Researcher: The target is a phage-associated homing endonuclease from Sporomusa ovata: MVSYIPLTQGRVTIVDSEDYPMLAQCLWMFHCGYVRRVEKRKIVHMHRLLMNCPNELEVDHVNRNKLDNRKANLRIVTRQQNTFNKGSYLDSSSRYKGVSWHRRDQLWFSQLRLNNKNHYLGSYETEEIAAAAYNHYAKVYFGEYAVLNDVDAVDFKELRILKKKGMSKYRGVTYHKRSDKWIARITIDGRRISLGYFHNEVLAAKAYNEAFIKYRNGKEAPNAI

The starting design is a 63-residue minibinder: MTTKEQQAIRLIMYHSEIKELLEAGERKEAWAVYKEVEPQVKDAPKEIQKAYKRLLKKIKKSA

A model of the two together, with the target as the first chain:
């Protein structure tokens, strides 16, 4: 049994009905990525309150929906375990290079490590397609020296269509599958600003480059086109 | 977890995404997502219906 609590800025959180009487006595907001309120100049996070979490531990949302505050979706974790759940690690859950199962999203992650930095290549419904995504980008970055997965090739157009979640290879560009459009965004003075929708990933990347040079005092375009 | 609860969780997520798109100035995308989920809202809990009604007003104001 669940209940719904409207937040002060119009969002709604879902909670267990047994928690509703206690929670509904206060006004809650969605701020900095969590449902929270201020009490005597201290911040109270709903998920931590519900789990009675000790100060040294963290609470994560198993399905990564921070508006889903049912206790079944909350887990007390160590700081290290929470880092794993955020997907900052790729574990070796696949026989394919650069591919791992991401338990929270129920998707196969494709990632390429370059210069001690992980480059997220997208999430896909099948292990083999994620492996093909790795192969595509590995050829771009390593050329003739790329060590590729033994899977059928998938061209870039098809990879874009099959991507379930993920950032573009271009900085500031995100694919939205529902609209089949690419969105360019840039952060200026701590505010994330939209640069528009684009039918083509490269056009979105160009828009980001122009904004970066103009508004961020950039000397070079961040995206190689 | 029931089918209705699963749908409510999805609608809460989509509402938050639409609101973020509006705050980012992405009115066209916000409208597209709203229209995609709108048929499901009529059967949602009343708190979610009210949230979507207010969201629609915001989308129209940003036009």

Where is the site?

Modeller: It comprises the target's strand residues Val2, Tyr4, Pro6 and Gly10 through Ile14, with loop residues Gln9, Asn63, Asn65, Leu67, Asp68 and Arg70. The starting binder cannot be placed reliably. All structures and outcomes here are predictions, untested by experiment.

Researcher: Each step modifies the running best. What does Glu17→Met do in the binder's first helix?

Modeller: Predicted affinity falls, so the starting design stays. Neither version has a dependable pose, so contacts cannot explain the drop.

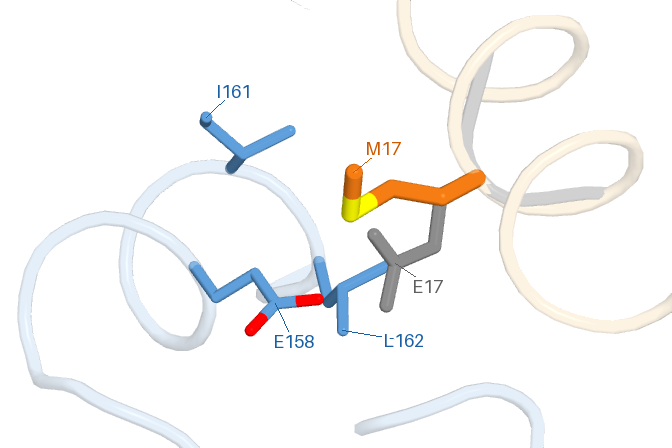
Glu17→Met, with the old binder laid onto the new pose, shows the old side chain in gray, the new in orange, and target Glu158, Ile161 and Leu162 in blue. Here and below, any dashes link polar atoms that lie close in one sampled model; a bond that most other predictions lack is treated as absent in the text.

Researcher: And Glu20→Asp, in the same helix?

Modeller: Computed binding goes up, making this the running best. A credible pose emerges, with Asp20 forming a salt bridge to target Arg11. The charge is unchanged, so the shorter side chain probably positions it better.

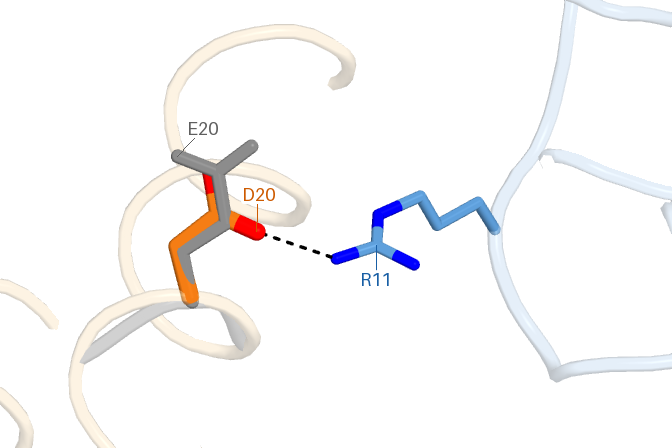
Glu20→Asp beside target Arg11, with the old binder laid onto the new pose.

Researcher: What about Glu5→Asn, early in that helix?

Modeller: Predicted affinity falls sharply, and Glu5 stays. Glutamate rests against target Val2, whereas the variant has no reliable placement. Asparagine may be too short for that contact, or the lost charge may matter.

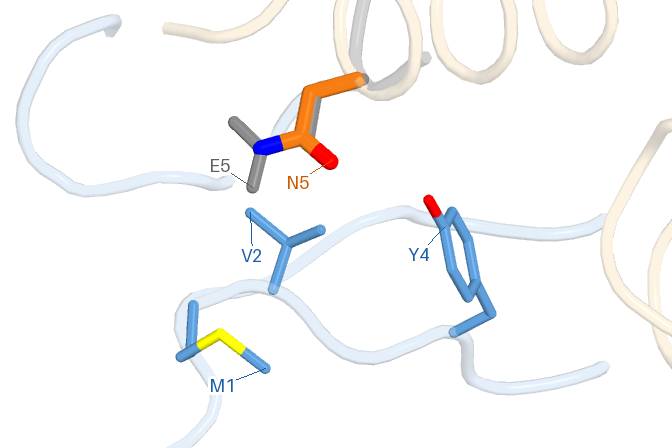
Glu5→Asn, overlaid on the earlier pose, with target Met1, Val2 and Tyr4.

Researcher: How does Arg54→Trp fare in the third helix?

Modeller: It is inferior by the score and is dropped. Arg54 has no consistent target contact, yet the bulky aromatic leaves the pose uncertain. The contacts do not explain why.

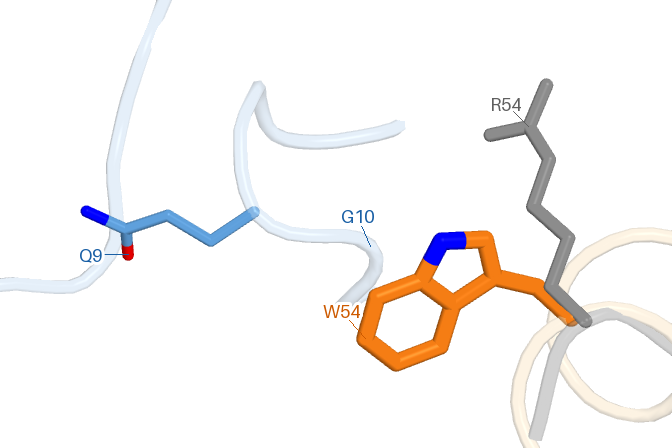
Arg54→Trp, overlaid on the earlier pose, with target Gln9 and Gly10.

Researcher: And nearby Tyr52→Ala?

Modeller: Computed binding goes down, so Tyr52 remains. It makes no lasting contact with the target, but placement becomes unreliable without it. Its ring might support the binder's own fold.

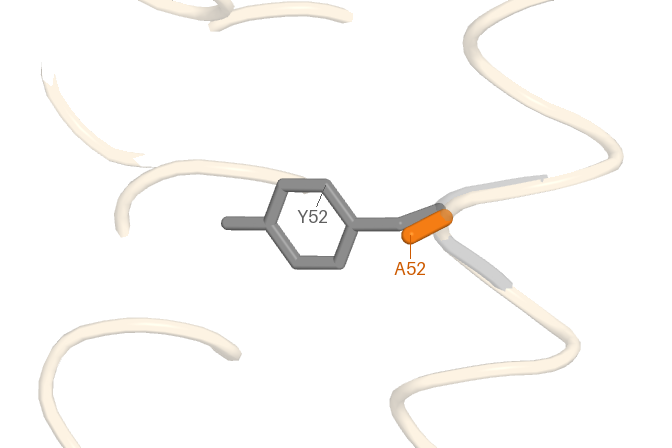
Tyr52→Ala, overlaid on the earlier pose, with no target residue close enough to draw.

Researcher: What happens with Gln40→Leu in the second helix?

Modeller: Predicted affinity is about level, and the replacement is not kept. Glutamine hydrogen-bonds to the backbone of target Arg178, while leucine lies against target Ser179 and Asp180. Binder Lys19 also loses its close approach to the like-charged target Arg11. These gains and losses may cancel.

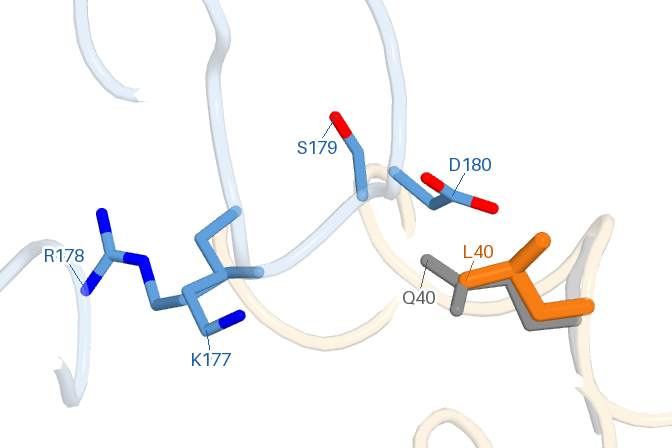
Gln40→Leu with target Lys177, Arg178, Ser179 and Asp180.

Researcher: Back in the first helix, what about Asp20→Leu?

Modeller: That is far inferior by the score, so Asp20 stays. Leucine cannot form the salt bridge to target Arg11, and the pose becomes doubtful, suggesting that the charge pair anchors the binder.

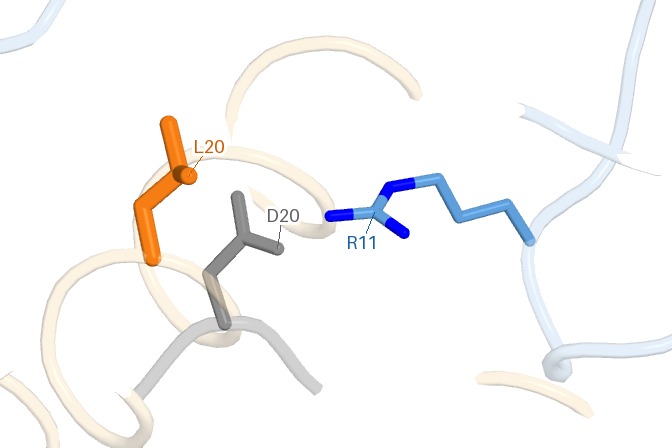
Asp20→Leu with target Arg11.

Researcher: And Tyr14→Ser, midway along that helix?

Modeller: Computed binding goes down steeply, and Tyr14 is retained. Its ring leans on target Arg178, while the serine variant has no trustworthy pose. A small hydroxyl side chain probably cannot replace that broad surface.

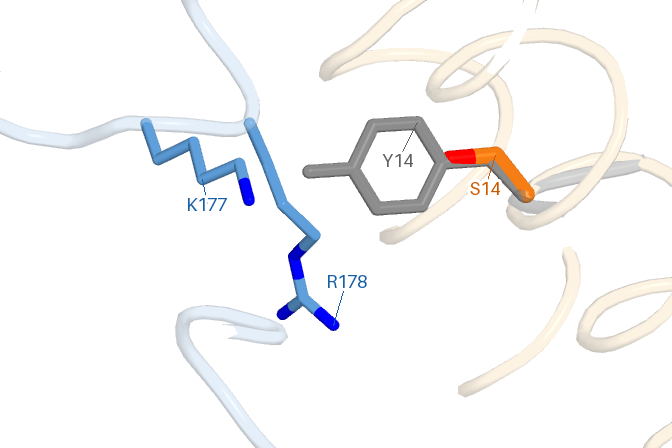
Tyr14→Ser, overlaid on the earlier pose, with target Lys177 and Arg178.

Researcher: What does Lys19→Leu do in the same helix?

Modeller: Predicted affinity rises greatly, and Leu19 joins Asp20 in the running best. Lysine hydrogen-bonds to the backbone of target Gln9 and lies against target Arg11, bringing positive charges together. Leucine gives up the hydrogen bond but keeps the packing. Relief from repulsion likely outweighs the lost bond.

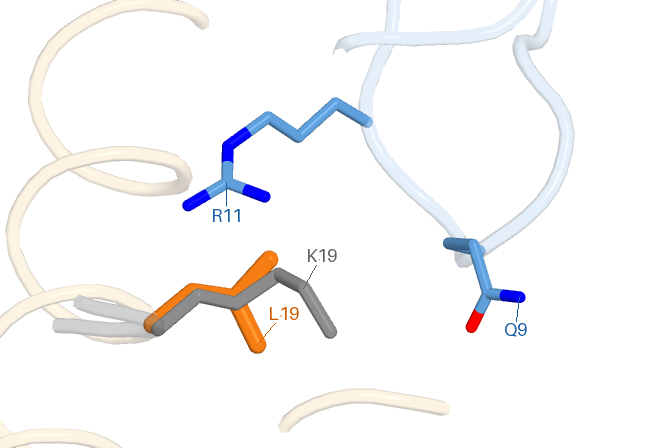
Lys19→Leu with target Gln9 and Arg11.

Researcher: How about Ala51→Asp in the third helix?

Modeller: By the score it is far inferior, and it is discarded. Alanine just grazes target Gly10 and Val12, and with aspartate the placement is uncertain. A larger, charged group probably fits poorly beside that nonpolar patch.

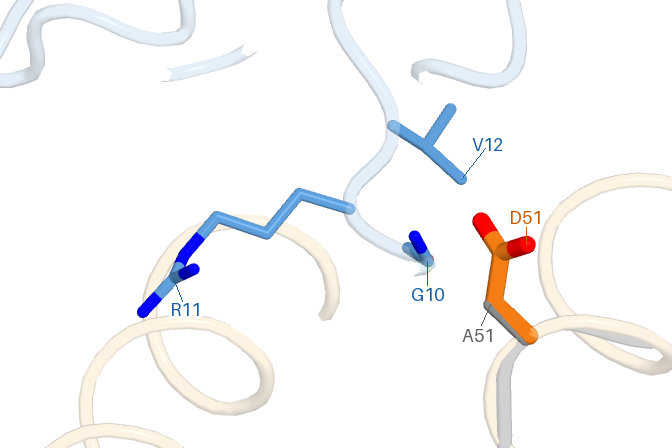
Ala51→Asp, overlaid on the earlier pose, with target Gly10, Arg11 and Val12.

Researcher: And Arg54→Gln, a turn further along?

Modeller: Computed binding is essentially unchanged, so Arg54 stays. In the running best, arginine only brushes target Gly10. Glutamine has no persistent contact and the pose shifts, so that light touch seems to contribute little.

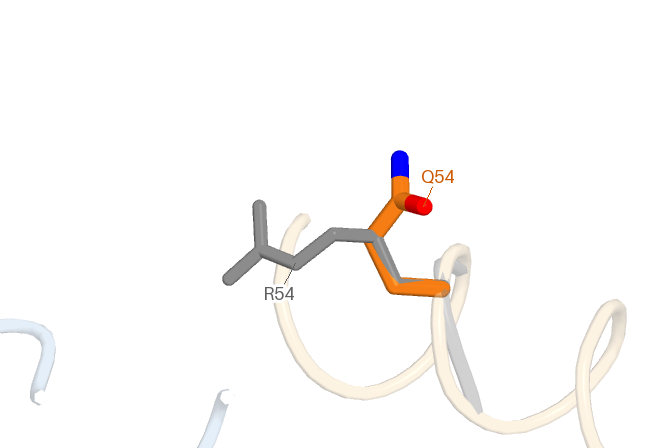
Arg54→Gln, with the old binder laid onto the new pose and no target residue near enough to draw.

Researcher: What comes of His15→Tyr in the first helix?

Modeller: A large fall in predicted affinity rules it out. Histidine sits against target Arg11, whereas the tyrosine variant cannot be placed with confidence. The bigger ring may crowd this spot.

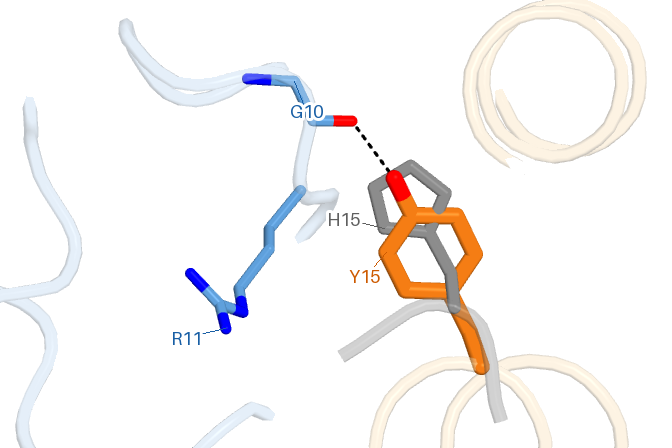
His15→Tyr with target Gly10 and Arg11.

Researcher: And next door, Ser16→Asp?

Modeller: This step is far inferior by the score, so Ser16 remains. Serine hydrogen-bonds to target Arg11, and aspartate leaves the pose unresolved. Although an acid can pair with arginine, this position may only accommodate something small and neutral.

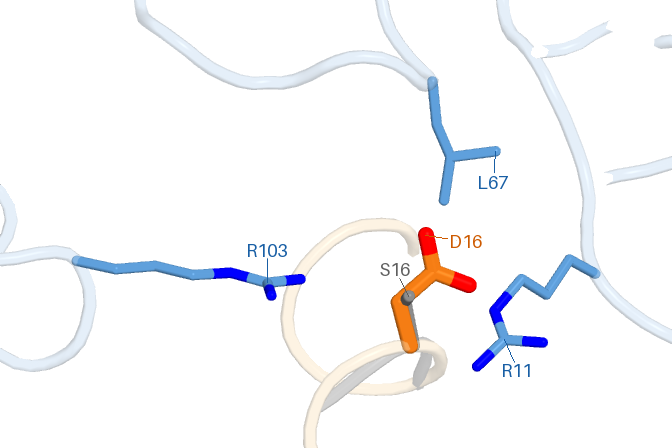
Ser16→Asp, overlaid on the earlier pose, with target Arg11, Leu67 and Arg103.

Researcher: What about Asp20→Gln?

Modeller: Computed binding goes down heavily, and Asp20 is kept. The salt bridge to target Arg11 disappears, and glutamine finds no stable partner. Together with the leucine and glutamate results, this suggests that both negative charge and short reach matter.

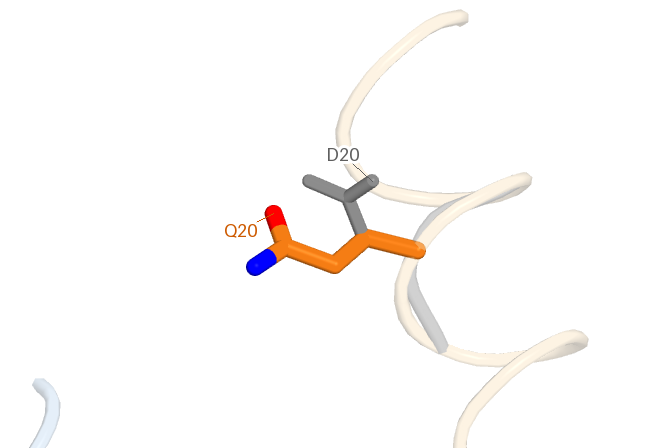
Asp20→Gln, with the old binder laid onto the new pose and no target residue within drawing range.

Researcher: How does Glu17→Leu fare?

Modeller: Predicted affinity falls, leaving Glu17 in place. Glutamate skims target Arg104, while leucine holds no regular contact and the binder shifts. Since methionine also loses here, a charged or polar residue may be preferred, though the contact evidence is thin.

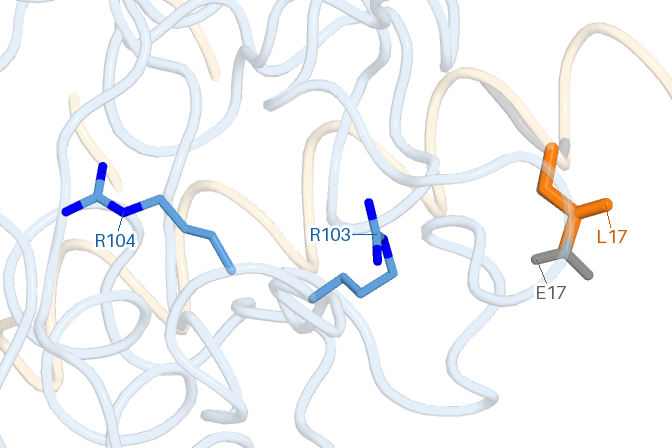
Glu17→Leu with target Arg103 and Arg104.

Researcher: And His15→Asn?

Modeller: It is superior by the score and becomes the running best. Histidine's packing against target Arg11 gives way to a hydrogen bond with the backbone of target Gly10. A compact amide plausibly suits this spot better than either histidine's or tyrosine's ring.

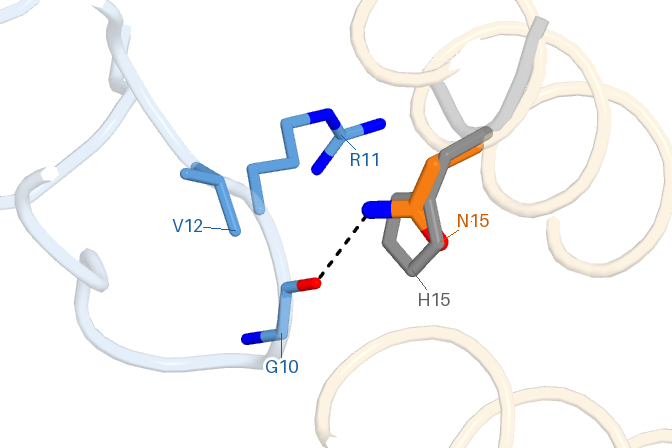
His15→Asn with target Gly10, Arg11 and Val12.

Researcher: Which design is best overall?

Modeller: The one carrying His15→Asn, Lys19→Leu and Glu20→Asp, which is far superior to the start by the score and has a confidently predicted interface: MTTKEQQAIRLIMYNSEILDLLEAGERKEAWAVYKEVEPQVKDAPKEIQKAYKRLLKKIKKSA

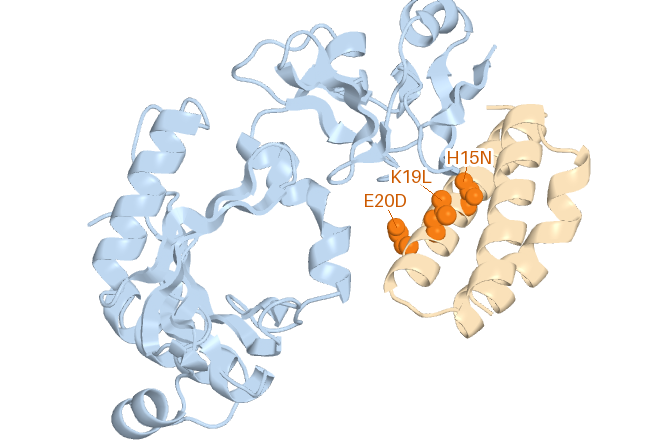
The whole final complex, with the target pale blue, the binder pale orange, and the changed side chains Asn15, Leu19 and Asp20 as orange spheres.

Researcher: What does this target want from a binder?

Modeller: The predictions favor a helix that surrounds target Arg11 with complementary side chains: a short acid at binder position 20, an uncharged packing residue at 19, and a small hydrogen-bonding one at 16. A compact amide at 15 reaches the backbone of target Gly10.

Packing supplies the rest of the modelled interface. Binder Ile12 meets target Tyr4, Val12, Ile14 and Leu67, binder Ile9 meets target Ile14, and binder Glu5 meets target Val2. Binder Ala8, Pro45, Glu47 and Ile48 gather around target Tyr4, with Glu47 also reaching target Pro6. Of these binder positions, only 5 is varied, and it favors glutamate over asparagine.

The predictions also favor keeping binder Tyr14 and Tyr52, and avoiding positive charge at 19, neutral residues at 20, aspartate at 16 or 51, large aromatics at 15 or 54, and hydrophobic replacements at 17.